# Editing a minibinder against an antibiotic biosynthesis monooxygenase

The target was an antibiotic biosynthesis monooxygenase from Roseobacteraceae, or possibly one domain of it. The site lay toward its C-terminus, along a helical stretch and the neighbouring loops, and the binder was a 78-residue miniprotein.

Target sequence: MILEIVRITVKEGTGDAFVQAMDEAMPLFKATEGCHGIEVLRSFEHPRHYFCLVKWDDVEAHTEKFQKSPDYKKLFNLIGATIEGEIETSHCEFLLRST

Starting binder: NEPLTEEEESFYRAVRQVLVDYYDEEELEAIAESEDVDEELYEFVEEFADGFEGITEESIRKVVEWMKEYLRELLASR

Here is the predicted structure of the unmutated complex.
Amino acid sequence: MILEIVRITVKEGTGDAFVQAMDEAMPLFKATEGCHGIEVLRSFEHPRHYFCLVKWDDVEAHTEKFQKSPDYKKLFNLIGATIEGEIETSHCEFLLRST
Amino acid sequence: NEPLTEEEESFYRAVRQVLVDYYDEEELEAIAESEDVDEELYEFVEEFADGFEGITEESIRKVVEWMKEYLRELLASR
């Protein structure tokens, strides 16, 4: 199990549209083999910065199953116009958890 | 290559990201070296045009030229 962390900056005034588009896109993630959930976050410090947190079985579930599918194109048809600048992606392993 | 407007730049960056994620390295190389690279890239880029404001056929052709340059640089660095 790994976590994909994506930081997305949206164009000014498009935050609600981005969230709505991501809500419409959630089934695309959930339908992908090896996806275990998605969360969308907005930064308090930088209100145009959004984070997508996606749990995958492994990196290849994201890069080879989701990104190589028609659903990835559908995702960008939903969100592409709201995005400003480069998307920053990291795949992370879980190391520590406090219970 | 011709300068992109602010909207064309946003469009280019989004579609460029999809291209390099959707295709593997061998497929990207095949596209970049194809005799039909202009038509293949135009079709890929056009698929996303409806989602953006101010994107014309001229905009798509400009983006295709920038994308060709990007692919050449990307593959040369590998």
């Amino acid at each position: 199990m790994i976590l994909e962390i994506v930081r997305i900056t949206v164009k000014e005034g498009t935050g609600d549209a981005f969230v709505q588009a991501m809500d419409e896109a959630m089934p695309l993630f959930k339908a992908t083999e090896g996806c275990h959930g998605i969360e969308v976050l907005r930064s308090f410090e930088h209100p145009r910065h959004y984070f997508c947190l996606v749990k995958w079985d492994d990196v290849e579930a994201h890069t080879e199953k989701f990104q190589k599918s028609p659903d990835y194109k559908k995702l960008f048809n939903l969100i592409g116009a709201t995005i400003e600048g480069e998307i920053e992606t990291s795949h992370c392993e879980f190391l520590l958890r406090s219970t | 290559n011709e300068p992109l407007t602010e909207e064309e730049e946003s469009f280019y960056r989004a579609v460029r990201q999809v291209l390099v994620d959707y295709y593997d390295e061998e497929e990207l190389e095949a596209i970049a070296e194809s005799e039909d690279v202009d038509e293949e890239l135009y079709e890929f880029v056009e698929e996303f045009a409806d989602g953006f404001e101010g994107i014309t056929e001229e905009s798509i052709r400009k983006v295709v030229e920038w994308m060709k340059e990007y692919l050449r640089e990307l593959l040369a660095s590998r």

All structures and outcomes here were computed, and none was confirmed by experiment.

In the starting model, the binder's first helix supplied most of the contacts. Its E7 and S10 engaged target K11, while R13 and R16 formed salt bridges with target E86. Further along, V18, D21 and Y22 met the target between Q67 and F76. Binder E47 and F48, in the third helix, lay against target K73, with F48 also reaching N77, and the loop residue F52 covered target G80 and A81.

Each round made one edit to the incumbent, the best design up to that point, and was judged against it.

## Round 1: D21G

D21G on the binder sent predicted binding down against the incumbent. The aspartate, in the first helix, had rested against target Q67 and Y72 and hydrogen-bonded to Y72. Glycine, with no side chain, only grazed them, and binder Y22 also came away from target S69. A new hydrogen bond from binder Q17 to the backbone of target I87 apparently did not make up for these losses. D21 stayed.

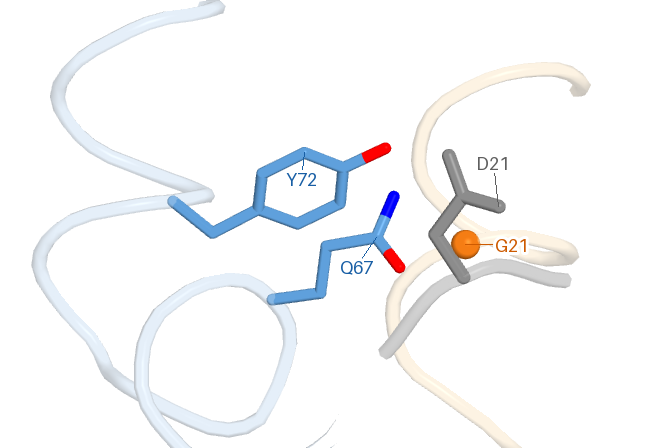
D21G beside target Q67 and Y72, with the old side chain in gray, the new residue in orange and target residues in blue. Throughout, dashed lines are the polar contacts of just the one model drawn; only those that persist from model to model count as bonds in the text.

## Round 2: F52L

With F52L, predicted binding weakened sharply. The phenylalanine had spanned target G80 and A81 from its loop, whereas leucine reached only A81. Such small residues leave a shallow surface close to the backbone, which a flat ring probably covered better than a shorter, branched side chain. F52 was retained.

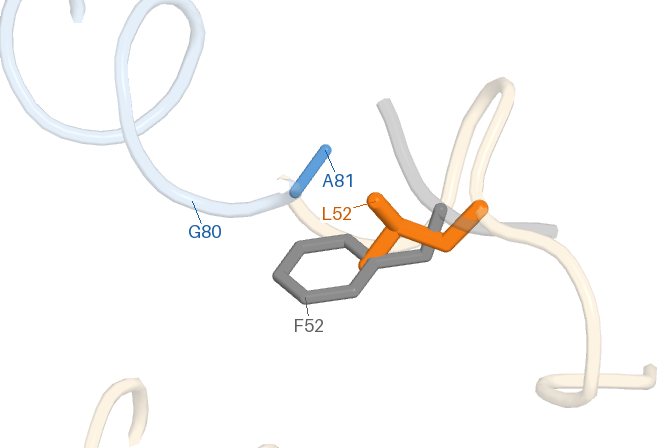
F52L near target G80 and A81.

## Round 3: F48Y

The model suggested that F48Y left affinity for the target far lower than before. The phenylalanine had lain against target K73 and N77, but with tyrosine the binder could not be placed reliably. The added hydroxyl may have lacked room or a hydrogen-bond partner, although no trustworthy structure was available to show it. The edit was dropped.

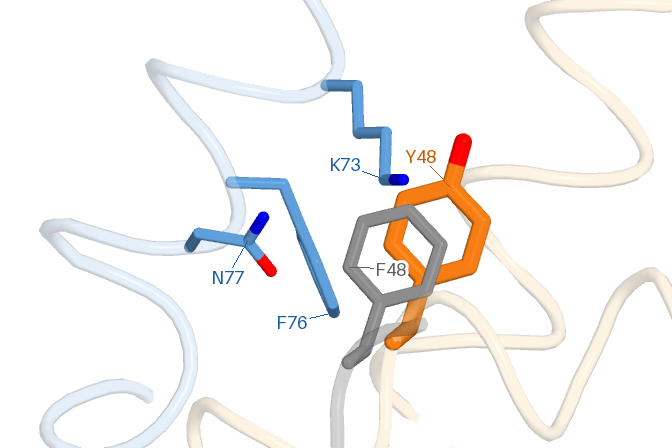
F48Y with target K73, F76 and N77.

## Round 4: Y23W

Y23W lowered predicted binding relative to the incumbent. This loop position, just past the binder's first helix, only brushed target K68 with either ring. The contacts therefore did not explain the decline, and Y23 was kept.

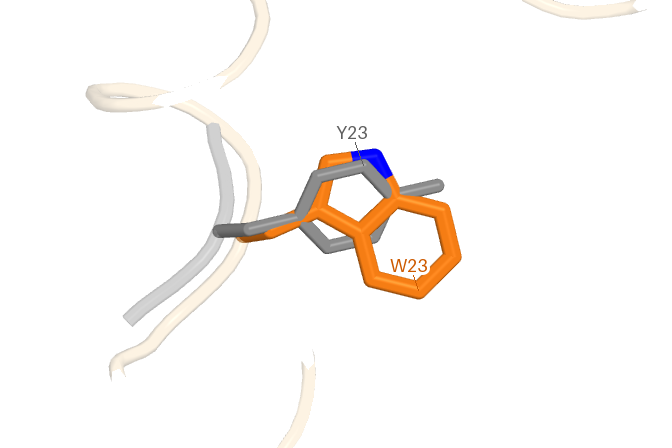
Y23W on the binder, with no target residue close enough to be drawn.

## Round 5: E47Q

With E47Q, predicted binding held about steady. The glutamate, in the third helix, had lain against target K73 and formed a salt bridge with it, while the neutral glutamine made only glancing contact with K73 and N77. Binder S10 also lost its hydrogen bond to target K11, but binder A14 and F52 both gained contact with target F76. Either these changes offset one another or the salt bridge had contributed little. The incumbent stood.

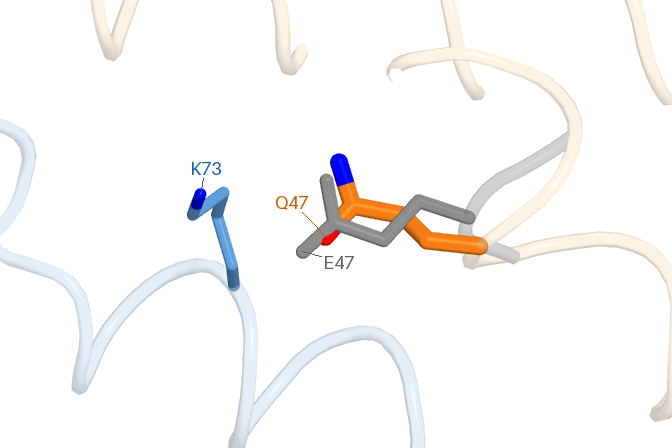
E47Q next to target K73.

## Round 6: D21Q

In the model, D21Q left affinity much lower than before. Yet glutamine kept the aspartate's contacts with target Q67 and Y72, including the hydrogen bond to Y72, and binder Q17 again gained a bond to the backbone of target I87. The side chain was longer and uncharged, but nothing in the contacts accounted for so large a fall. The edit was discarded.

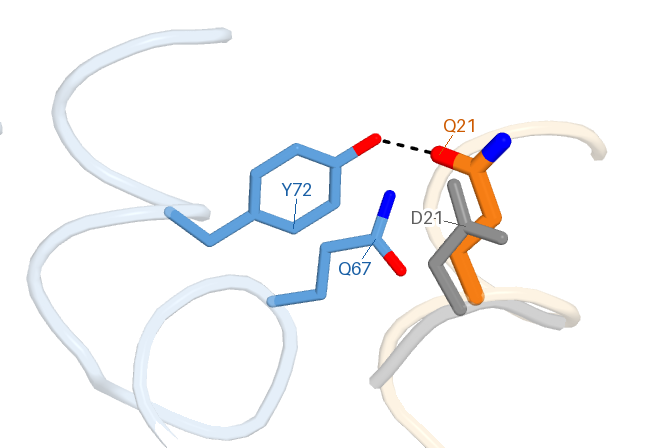
D21Q alongside target Q67 and Y72.

## Round 7: D24E

D24E left predicted binding essentially flat. The loop aspartate had hardly reached target K68. The longer glutamate settled against that lysine, but also brought its negative charge close to target E64. The added contact and the repulsion may have cancelled, and D24 remained.

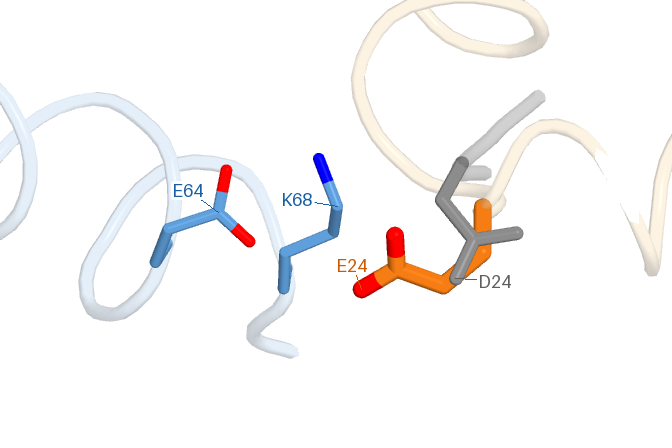
D24E with target E64 and K68.

## Round 8: R13L

With R13L, binding was predicted to stay about level. The arginine, in the first helix, had formed a salt bridge with target E86, and leucine made no lasting contact with the target at all. That bridge thus seemed dispensable, perhaps because it was exposed to water and binder R16 already paired with the same glutamate. The edit was not adopted.

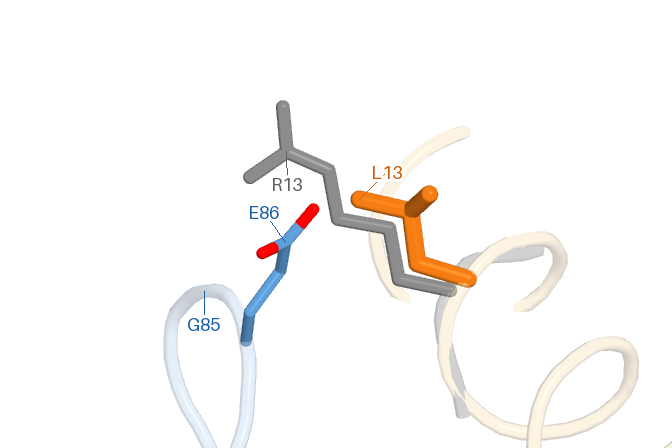
R13L near target G85 and E86.

## Round 9: R13T

The model put affinity higher than before with R13T. Threonine gave up the same salt bridge but sat against target G85 and E86. One helical turn along, binder Q17 gained contact with E86 and hydrogen bonds to the backbone of target G85 and I87.

A short side chain plausibly let the helix fit more closely against this target loop. Removing the arginine could not have been the whole reason, since leucine had done that without benefit. R13T became the incumbent.

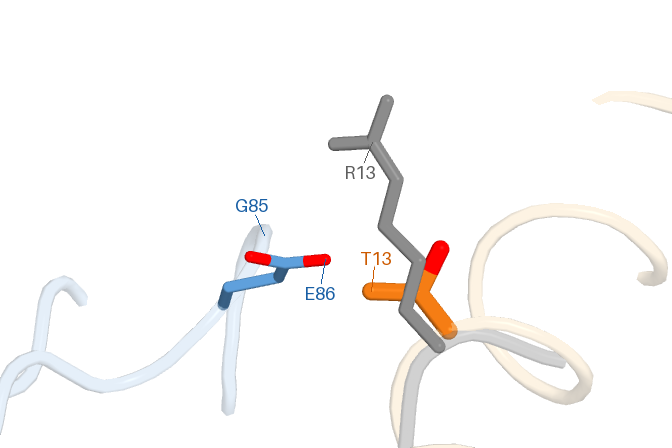
R13T beside target G85 and E86.

## Round 10: Q17H

Q17H on the binder took predicted binding up against the new incumbent. The glutamine had hydrogen-bonded to the backbone of target G85 and I87 and touched E86. Histidine instead hydrogen-bonded to target Y72 and lay against F76 and I87. Elsewhere, binder D21 added a hydrogen bond to target Q67 and binder E7 made a salt bridge with target K11, while binder T13 lost contact with target E86.

The imidazole ring likely suited this spot because it offered both a flat face for the hydrophobic side chains and a nitrogen for the tyrosine hydroxyl. Q17H was carried forward with R13T.

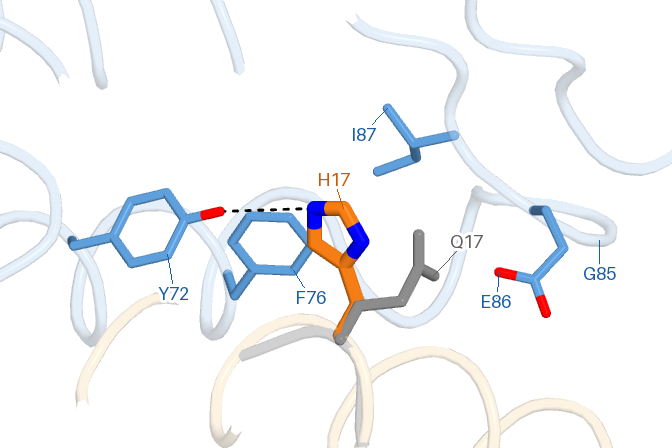
Q17H among target Y72, F76, G85, E86 and I87.

## Round 11: E47R

With E47R, modelled binding fell steeply. The glutamate had paired with target K73, and the arginine variant yielded no dependable binding arrangement. Since neutral glutamine had been tolerated here, the likelier cause was a bulky positive side chain facing the lysine, more than the missing salt bridge. E47 stayed.

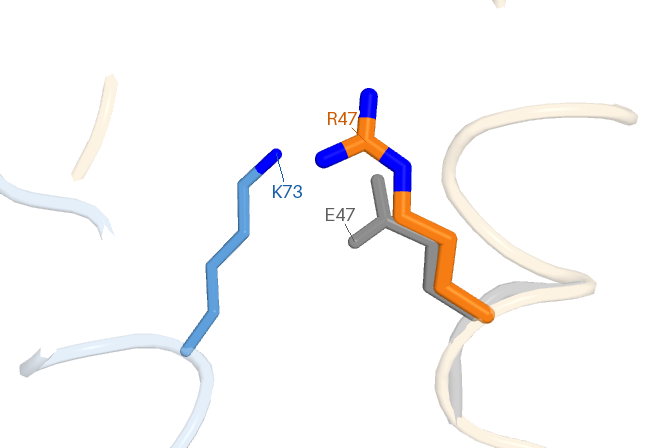
E47R near target K73, with the variant laid onto the earlier design's pose.

## Round 12: A14V

The model suggested that A14V raised affinity for the target. The alanine, in the first helix, had only skimmed target F76 and G80. Valine made firm contact with G80 and I83, and binder T13 regained its contact with target E86. The two extra methyl groups probably filled a nonpolar gap that alanine had left open. A14V joined R13T and Q17H in the incumbent.

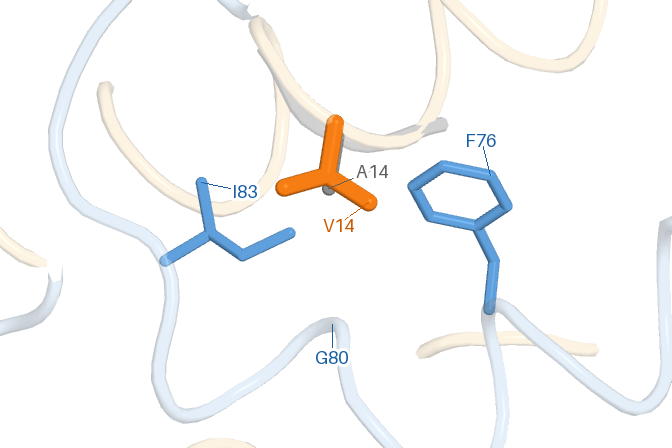
A14V with target F76, G80 and I83.

## Round 13: D21G

D21G, applied to this later incumbent, left predicted binding roughly flat. By then the aspartate rested against target Q67 and Y72, hydrogen-bonded to both, and used its backbone to bond to target K68. Glycine lost the side-chain contacts, but its backbone bonded to both Q67 and K68. Binder Y22 exchanged contact with target S69 for Y72, and binder H17 lost its hydrogen bond to Y72.

The same edit had been costly in round 1. The backbone bonds, or the edits accepted since, may have made the side chain less necessary, so its value seemed to depend on the surrounding design. With no gain from glycine, D21 was kept.

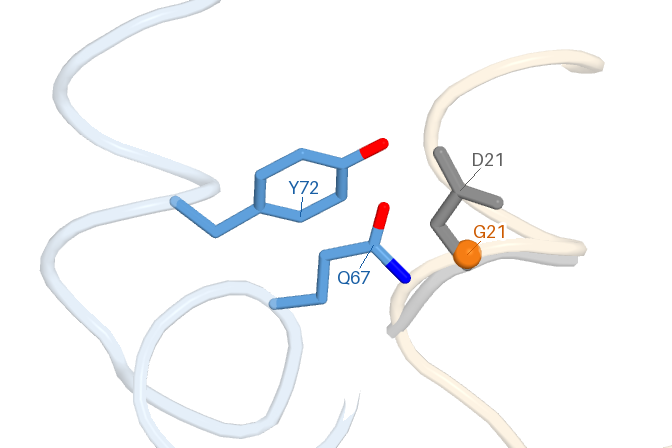
D21G in the later design, beside target Q67 and Y72.

## Round 14: Y23D

With Y23D, predicted binding dropped a long way. The tyrosine had been only in marginal contact with target K68, yet the aspartate variant gave no credible placement on the target. As tryptophan had also fared worse, the tyrosine may have helped shape the binder's own loop, although the interface contacts could not establish this. The edit was set aside.

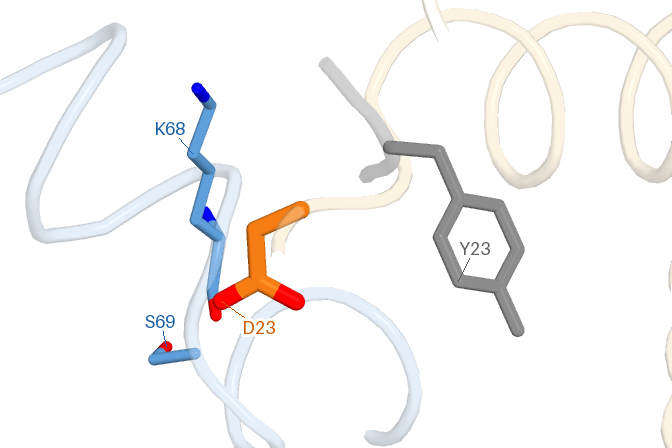
Y23D near target K68 and S69.

## Round 15: V14I

According to the model, V14I left affinity about where it was. Isoleucine met target G80 and I83 just as valine had. There appeared to be room for the extra carbon, but it reached no new partner, and V14 remained.

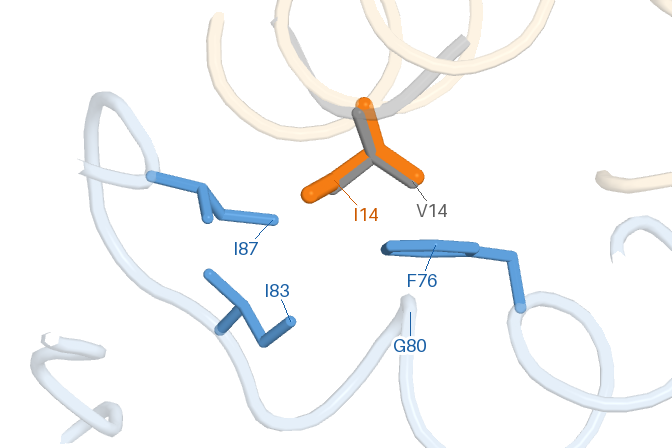
V14I with target F76, G80, I83 and I87.

## Round 16: F44W

F44W made little difference to predicted binding. The phenylalanine, in the third helix, had scarcely reached target K73. The larger indole lay against it, while binder T13 lost contact with target G85. More contact with a flexible lysine may have been worth little, or may have been offset by that loss. The incumbent was unchanged.

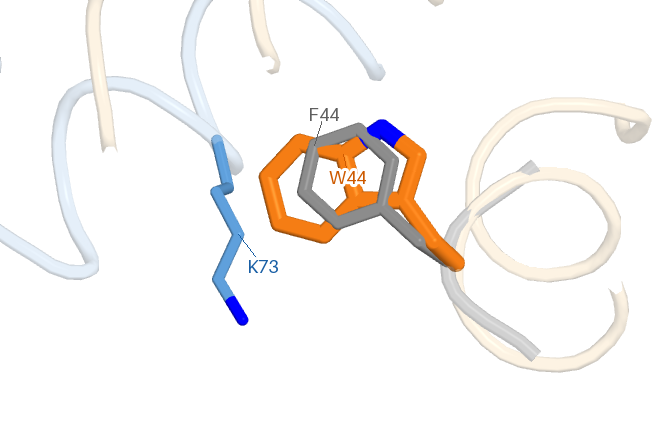
F44W next to target K73.

## Round 17: Y22A

With Y22A, predicted binding weakened. The tyrosine, at the end of the first helix, had lain across target K68, S69 and K73, whereas alanine only grazed Q67 and K68. Binder D21 also lost its backbone bond to target K68, and binder E47 lost both its packing and its salt bridge with K73. Binder F44 gained contact with that lysine, evidently too little to compensate. The ring probably both covered target surface and helped hold neighbouring contacts in place. Y22 was retained.

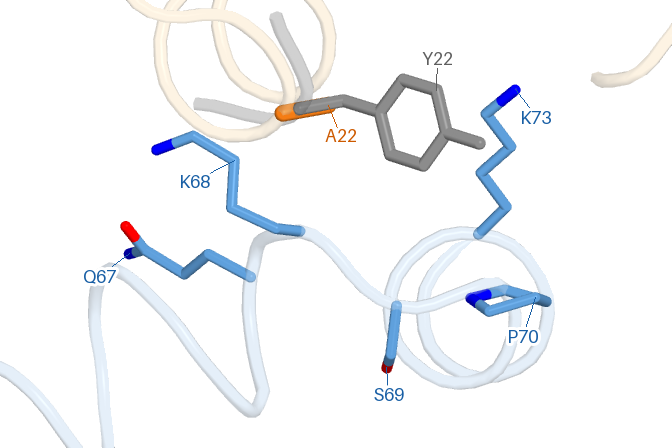
Y22A with target Q67, K68, S69, P70 and K73.

## The resulting design: R13T + A14V + Q17H

The best design overall was the one reached in round 12, with all three of its edits in the first helix. It was predicted to bind far better than the starting binder, and its interface was modelled with confidence.

Final binder: NEPLTEEEESFYTVVRHVLVDYYDEEELEAIAESEDVDEELYEFVEEFADGFEGITEESIRKVVEWMKEYLRELLASR

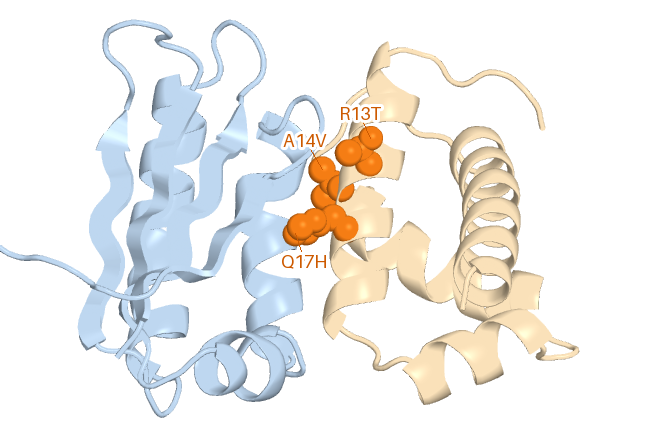
The whole final complex, with the target in pale blue, the binder in pale orange and the side chains that differ from the start as orange spheres.

## What this target wants from a binder

The predictions favored a first helix fitted closely to the target's nonpolar patch and the adjoining loop. That meant a short threonine at binder position 13 against target G85 and E86, valine or isoleucine at 14 against G80 and I83, and histidine at 17 to meet F76 and I87 while hydrogen-bonding to Y72. Binder V18 on target Y72 and F76, and the salt bridges from binder E7 to target K11 and binder R16 to target E86, were part of the final interface but were never edited.

They also favored keeping the binder's aromatic residues: Y22 across target K68, S69 and K73, F48 against K73, F76 and N77, and F52 over G80 and A81. Binder Y23 was best left alone despite its slight contact. Aspartate was the safest choice at 21, facing target Q67 and Y72, with glycine tolerated only in the later design. Position 47 accepted an acidic or neutral polar side chain opposite target K73.

Removing the salt bridge at binder position 13 or 47 cost little in the model, and extra reach toward target lysines from 24 or 44 brought no clear gain. The predictions argued most strongly against glutamine at 21, aspartate at 23, a positive arginine at 47, an added hydroxyl at 48 and the replacement of the ring at 52 by leucine.